Researcher: The binder covers a mostly loop-built surface of the DUF6948 domain-containing protein from Paracoccaceae, where aromatic side chains lie among polar and charged ones.

The target sequence is: MIDTTEYKAAPGLTDDLIGRHVIIRSNYAGVHAGTLTAVGPGGKVRLSASRRLWYWWAAQGHTLTGVALHGLKADKSKIAGALDDIVILDACEIIPTTAQAQASIEEAPTYEP

The starting minibinder, 83 residues long, is: GRTITIPAEEPRATPGEVRRLLEELDEAFGGKLEDDEYVNDLVFMGRNNFGDDFTLDDIVEMLEDEYEDEFEERDVEIEVRYQ

Backbone model:
């Protein structure tokens, strides 16, 4: 017997991430950070105010997890200038950032490759 | 000081070679670097900056820049030996 008075539709995997600042890892497109505005089938994601991370060196720890939690060593990281909008076609990770990490990434100097 | 020699079979680096490099540095720096996620991150950074044919020397250059103080303090150098 299922008690329907307690049932709530399960949110989609990414529903609560829309509107949040995230880091996206894509095997083909590299790593990007920005505000997640949409998620589509097959790993499609859309970001606003996106910046590509050419190099990322975490402020604490060694990895992209450390970047998402703590931000960047801005003087050693290479972060591209912001794009208003981008669609990445093959995201394999969507990693929400902390407020500290978001600020660090957004404030990083622009790297021009 | 000491030189860590990492063998490479082809110019194009493999994830296994990156892991071996981190394992050697982990030992040399006191054991805090080797990690599956970090291997993957370094491979991504290699592709991002040097293309699909990035070399182990490209990864060494990145790590020497990041850990400059550690390399200097521990008096360690890395040599990639291609076979």

How do they meet?

Modeller: Every structure and outcome here is computed, not measured. The binder's helix 2 makes most of the contacts, with others from helix 3 and a loop. Each candidate is compared with the template, the best design so far.

Researcher: Take M45K/N48Y, both in helix 2. M45 rests against target Y55, W56 and W57, while N48 grazes the patch around target W54.

Modeller: Predicted binding is far weaker, and no reliable pose emerges. Putting a charge against those aromatic residues may be costly, though the bulky tyrosine could also be responsible.

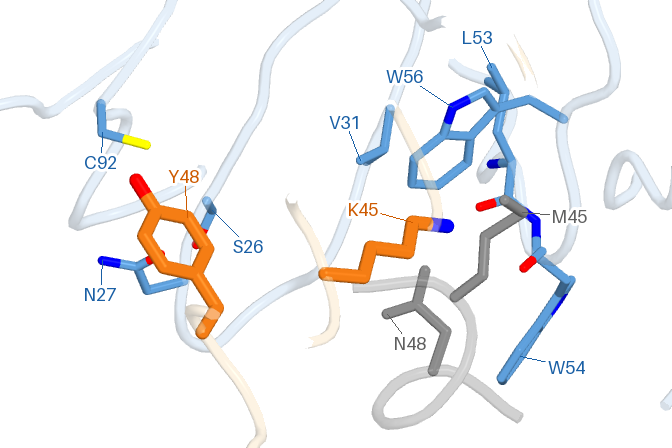
M45K/N48Y laid onto the template's pose near target V31, W54 and W56, with old side chains gray, new ones orange and target residues blue. Each close-up shows one of several predicted models, with close polar atoms joined by dashes; the discussion ignores those that don't recur across predictions.

Researcher: What about D41G/D65E? In helix 2, D41 forms a salt bridge with target R25 and hydrogen bonds with target W56 and the L64 backbone. D65, in helix 3, brushes target K76.

Modeller: This candidate ranks far worse and has no dependable placement. Glycine removes a well-connected carboxylate, which seems a likelier cause than lengthening the acid at 65.

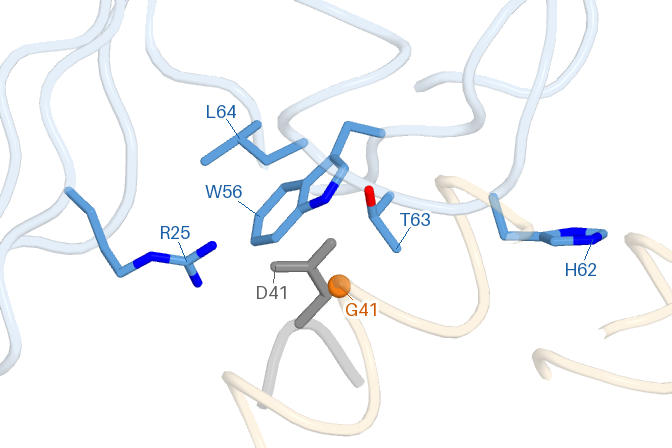
D41G laid onto the template's pose beside target R25, W56 and L64.

Researcher: And K32Y/M62F? Loop residue K32 just reaches target H62, and M62 in helix 3 leans on target Y55.

Modeller: Computed binding goes down sharply, leaving the pose uncertain. A rigid ring may not fit where flexible methionine does, but the two effects cannot be separated.

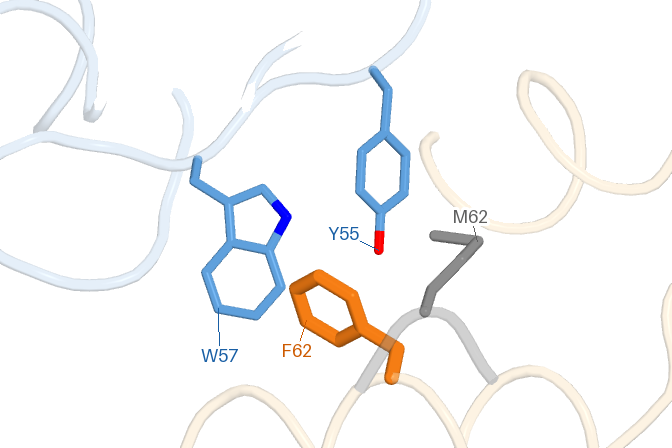
M62F with target Y55 and W57.

Researcher: In L33S/N49I, loop residue L33 touches target H62, while N49 in helix 2 contacts target Y55 and hydrogen-bonds to the W54 backbone. What happens?

Modeller: Predicted binding is about the same, so the template stays. S33 has no lasting contact, and I49 lies against target W54, Y55 and K78. New packing may offset the lost hydrogen bond.

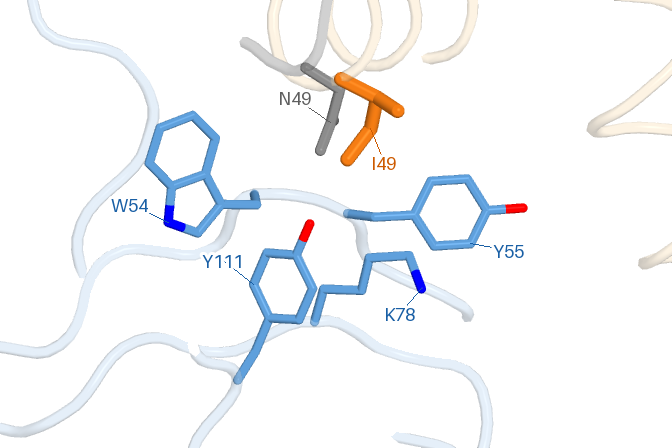
N49I with target W54, Y55 and K78.

Researcher: D41W/F44S replaces the aspartate paired with target R25, along with F44, which sits in helix 2 against target R25, S26, N27 and W56.

Modeller: It is expected to be a much weaker binder, with no trustworthy pose. Tryptophan cannot supply the salt bridge, and serine covers much less surface, so both could contribute.

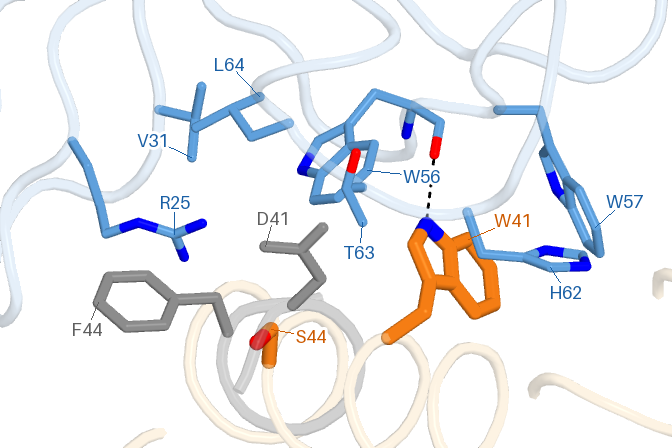
D41W/F44S near target R25, W56 and T63.

Researcher: How does L33F/E37D fare? L33 contacts target H62, and E37 in helix 2 hydrogen-bonds to target T63 and T65, including the latter's backbone.

Modeller: It ranks far worse, and its position is unresolved. Aspartate keeps the charge but may be too short to reach the threonines. The added phenylalanine could matter too.

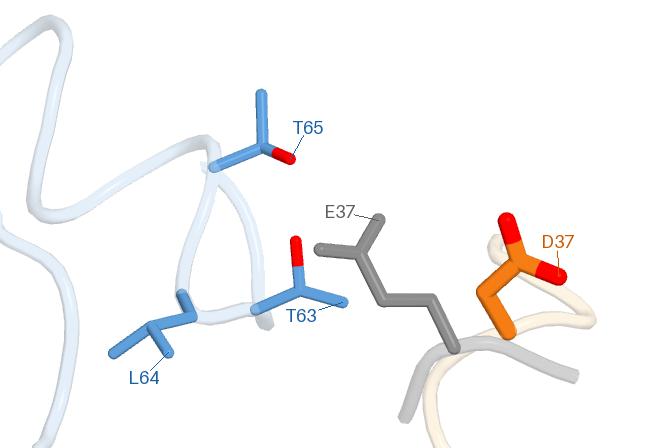
E37D beside target T63, L64 and T65.

Researcher: L33K/D41G changes that same leucine on target H62 and the aspartate bridging to target R25.

Modeller: The pair is predicted to impair binding severely, and no clear pose forms. Both candidates containing D41G fare alike, which points toward the missing aspartate without isolating it.

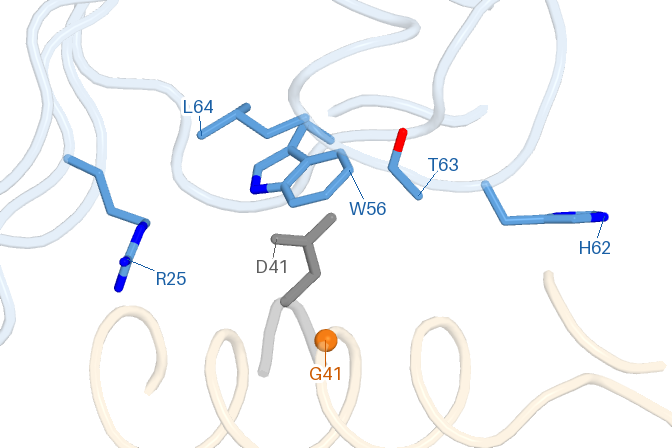
D41G with target R25, W56 and L64.

Researcher: What of E66G/D69E, in helix 3? E66 lies on target W57, pairs with target K73 and hydrogen-bonds through its backbone to target K76. D69 has no persistent contact.

Modeller: Computed binding goes up, and this becomes the template. Both new residues only skim the target. Binder Y67 now meets target W57, while binder Y38 loses that contact and binder F44 leaves target W56. Removing the glutamate may make room for Y67, though neither substitution appears alone.

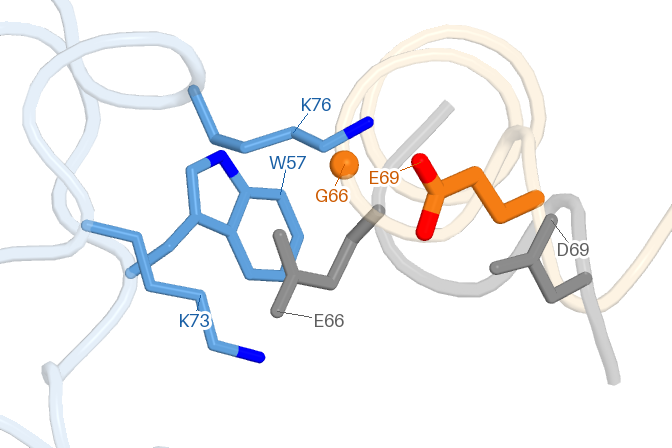
E66G/D69E near target W57, K73 and K76.

Researcher: Consider F44L/M62A. F44 now covers target R25, S26, N27, G30 and V31, and M62 still rests on target Y55.

Modeller: Predicted binding is much weaker, without a settled pose. Shrinking both side chains may remove too much packing at once.

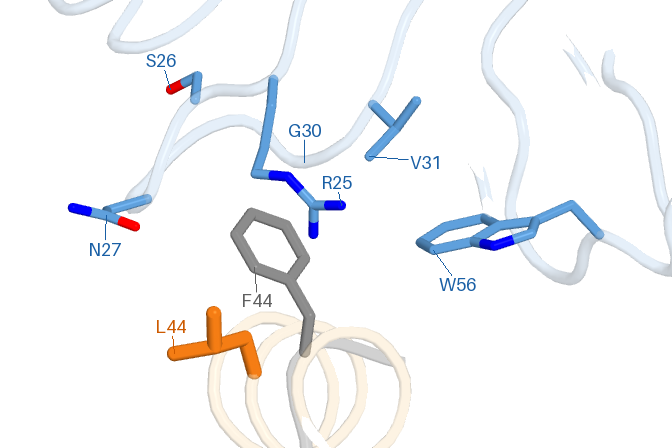
F44L laid onto the template's pose near target R25, S26, N27 and V31.

Researcher: And F44Y/L63P? That alters the same phenylalanine by target R25, plus a helix 3 leucine in faint contact with target W57.

Modeller: It ranks far worse and cannot be placed reliably. Proline may disrupt the helix, so this says little about tyrosine itself.

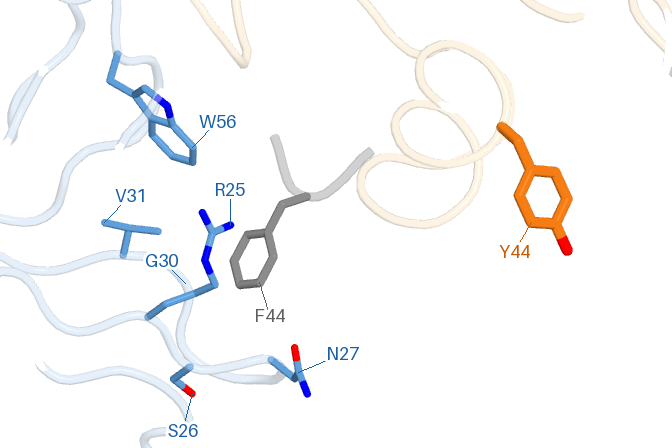
F44Y laid onto the template's pose near target R25, N27 and W56.

Researcher: In P15A/Y38L, P15 in helix 1 has no regular target contact, while Y38 in helix 2 sits against target H62 and T63.

Modeller: This is predicted to improve binding, and both substitutions carry forward. L38 keeps those contacts, and A15 makes none. Binder L33, L42 and F44 gain contacts with target H62, W57 and W56, respectively. The smaller leucine may let helix 2 settle better, although alanine could help the fold.

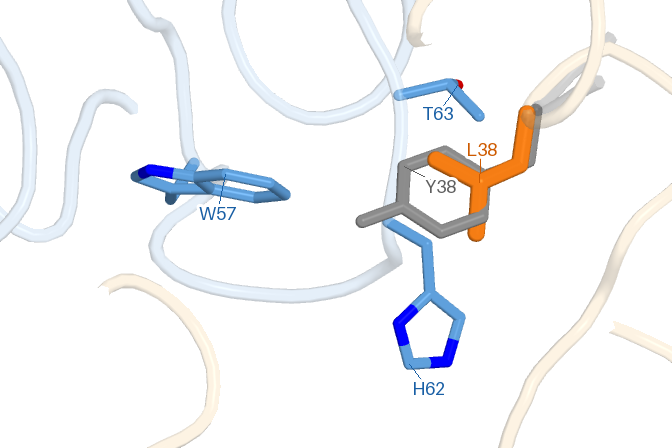
Y38L with target W57, H62 and T63.

Researcher: What does N40R do alone? N40 is in helix 2, with no consistent contact across the interface.

Modeller: Computed binding rises greatly, making this the template. R40 forms a salt bridge with target E93, hydrogen-bonds to target N27 and lies against target R25. Binder N48 also gains hydrogen bonds to target R52 and the W54 backbone. Arginine's reach apparently brings enough new interactions to outweigh the like charge of R25.

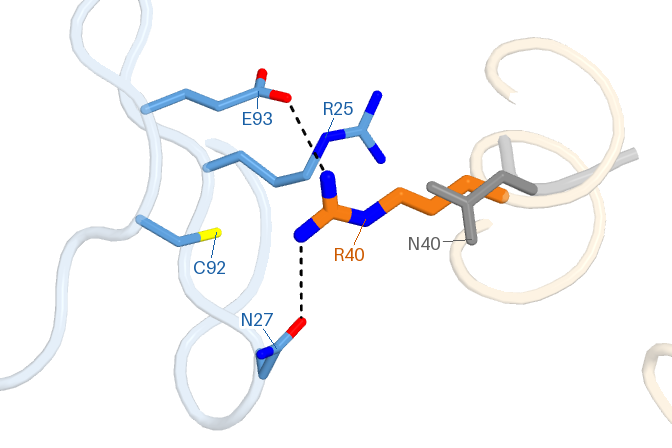
N40R with target R25, N27 and E93.

Researcher: G66N/E70H is in helix 3, where G66 grazes target W57, H62 and K73, and E70 hydrogen-bonds to target H62.

Modeller: The candidate ranks worse. N66 meets target W57 and hydrogen-bonds to target K73, but H70 holds no contact, and binder D65 and E68 lose their salt bridges to target K76. Those losses probably exceed the gains.

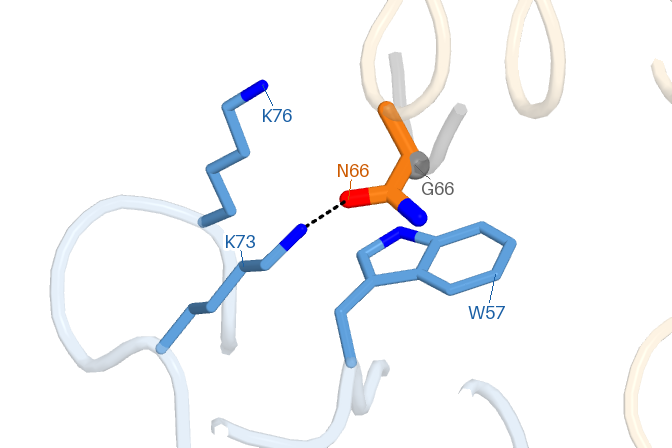
G66N with target W57, K73 and K76.

Researcher: How about T5I/F44Q? T5 in strand 1 has no stable target contact. F44 covers target R25, S26, N27, G30, V31 and W56.

Modeller: It is expected to be a stronger binder and becomes the template. Q44 lies along target R25 and hydrogen-bonds to it and to the target's S26 backbone. Glutamine may satisfy polar groups that phenylalanine only covers. I5 stays off the target, but could contribute through the fold.

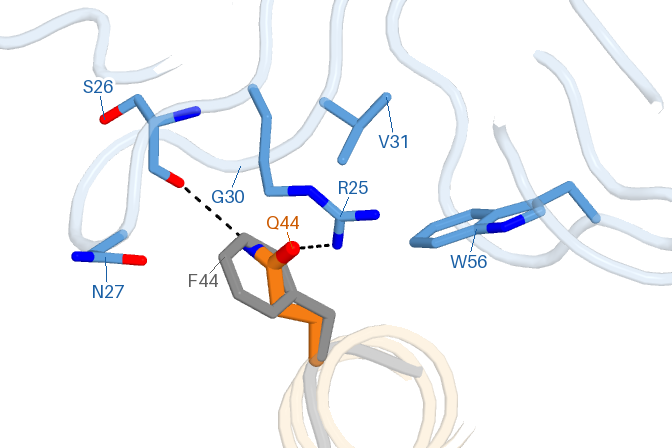
F44Q with target R25, S26 and N27.

Researcher: G66L/Y67L replaces the glycine skimming target W57 and its helix 3 neighbour, which rests on target W57 and H62.

Modeller: Predicted binding is weaker. L66 reaches target W57, but L67 only brushes target H62. Binder L38 loses target W57, and binder E70 loses its hydrogen bond. Leucine at 66 seems a poor replacement for the packing the tyrosine ring provides.

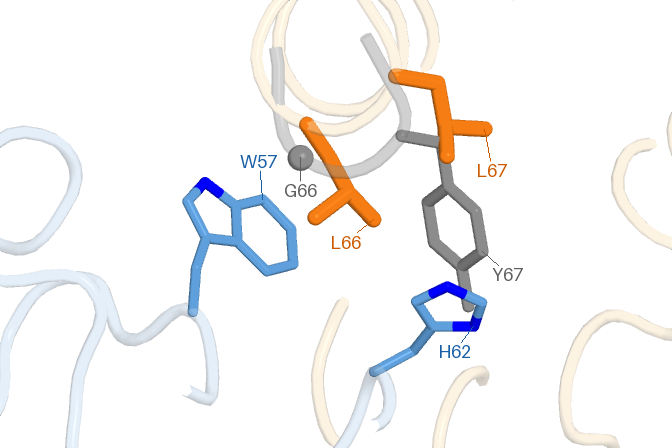
G66L/Y67L with target W57 and H62.

Researcher: What about M45S, at the methionine lying across target Y55, W56 and W57?

Modeller: Computed binding falls steeply. Serine still touches target Y55 and W56 but misses W57, as binder L38 and L42 now do too. This lone substitution suggests that methionine's long nonpolar chain supports the surrounding packing as well as its own.

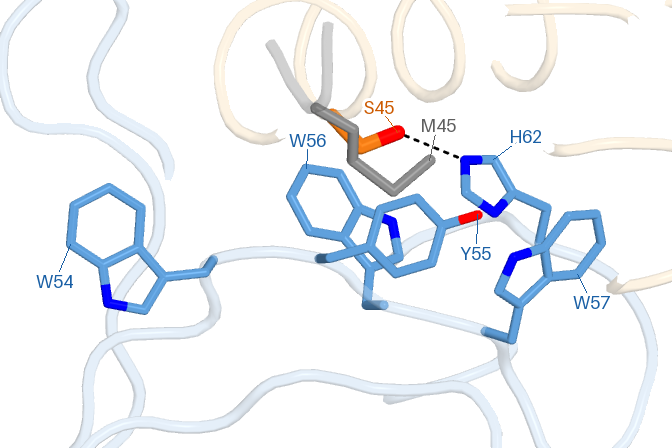
M45S with target Y55, W56 and W57.

Researcher: Take D41K/E70H. D41 engages target R25, W56 and the L64 backbone, and E70 hydrogen-bonds to target H62.

Modeller: It ranks far worse. K41 finds the backbones of target W56 and H62, but the salt bridge is gone, H70 makes no lasting contact, and binder E37 loses its hydrogen bonds to target T63 and T65. Charge reversal probably unsettles this polar network, though E70H may share the blame.

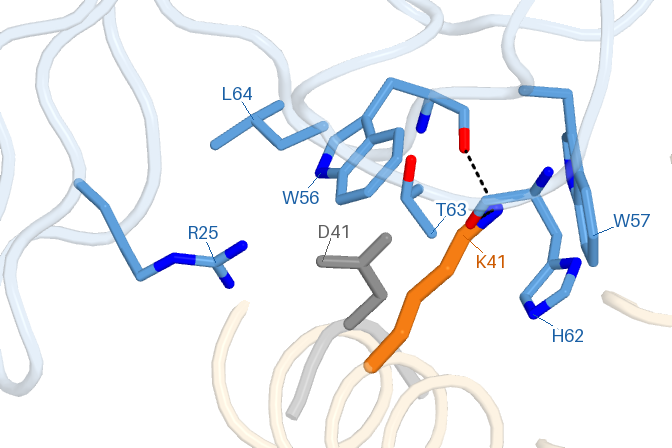
D41K with target R25, W56, H62 and L64.

Researcher: And L38Y/M45Y? L38 contacts target W57 and T63, while M45 spans target Y55, W56 and W57.

Modeller: Much weaker binding is predicted, with no convincing pose. Earlier templates dock with tyrosine at 38, so a rigid ring crowding position 45 is the likelier cause.

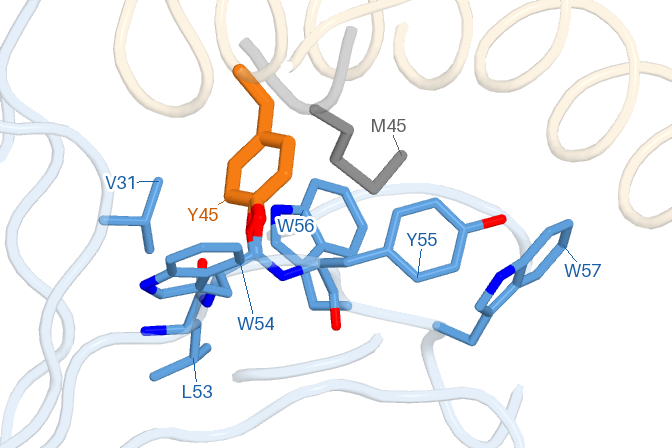
M45Y laid onto the template's pose near target Y55, W56 and W57.

Researcher: Which design ranks best overall?

Modeller: The one carrying T5I/P15A/Y38L/N40R/F44Q/E66G/D69E. It ranks far better than the start, and its interface is predicted with confidence.

Its sequence is: GRTIIIPAEEPRATAGEVRRLLEELDEAFGGKLEDDELVRDLVQMGRNNFGDDFTLDDIVEMLEDGYEEEFEERDVEIEVRYQ

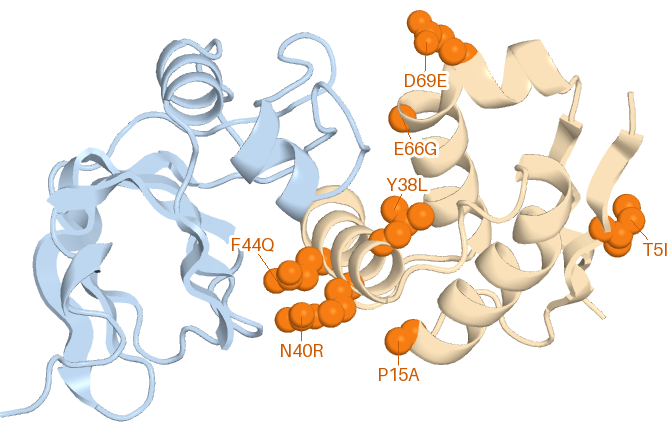
The final complex, with the target pale blue, the binder pale orange and side chains that differ from the start as orange spheres.

Researcher: So what does this target want from a binder?

Modeller: The predictions favor a helix 2 that combines a polar network with nonpolar packing. Binder E37 and D41 both pair with target R25 and hydrogen-bond to the target's T63 to T65 stretch. Arginine at 40, the clearest single gain, reaches target E93, and glutamine at 44 bonds to target R25 and S26. Alongside them, methionine at 45 spans the target's aromatic Y55 to W57, with leucines at 38 and 42 also against W57. Binder N48 and N49 bond to the target's W54 backbone, though isoleucine appears tolerable at 49.

In helix 3, the predictions favor glycine at 66 beside tyrosine at 67, methionine kept at 62, and acidic residues facing target K76 and H62. They argue against shortening M45 to serine. Less certainly, because the substitutions come in pairs, they also disfavor a charge or ring at 45, removing or reversing the charge at 41, shortening E37, enlarging G66 and putting proline in helix 3.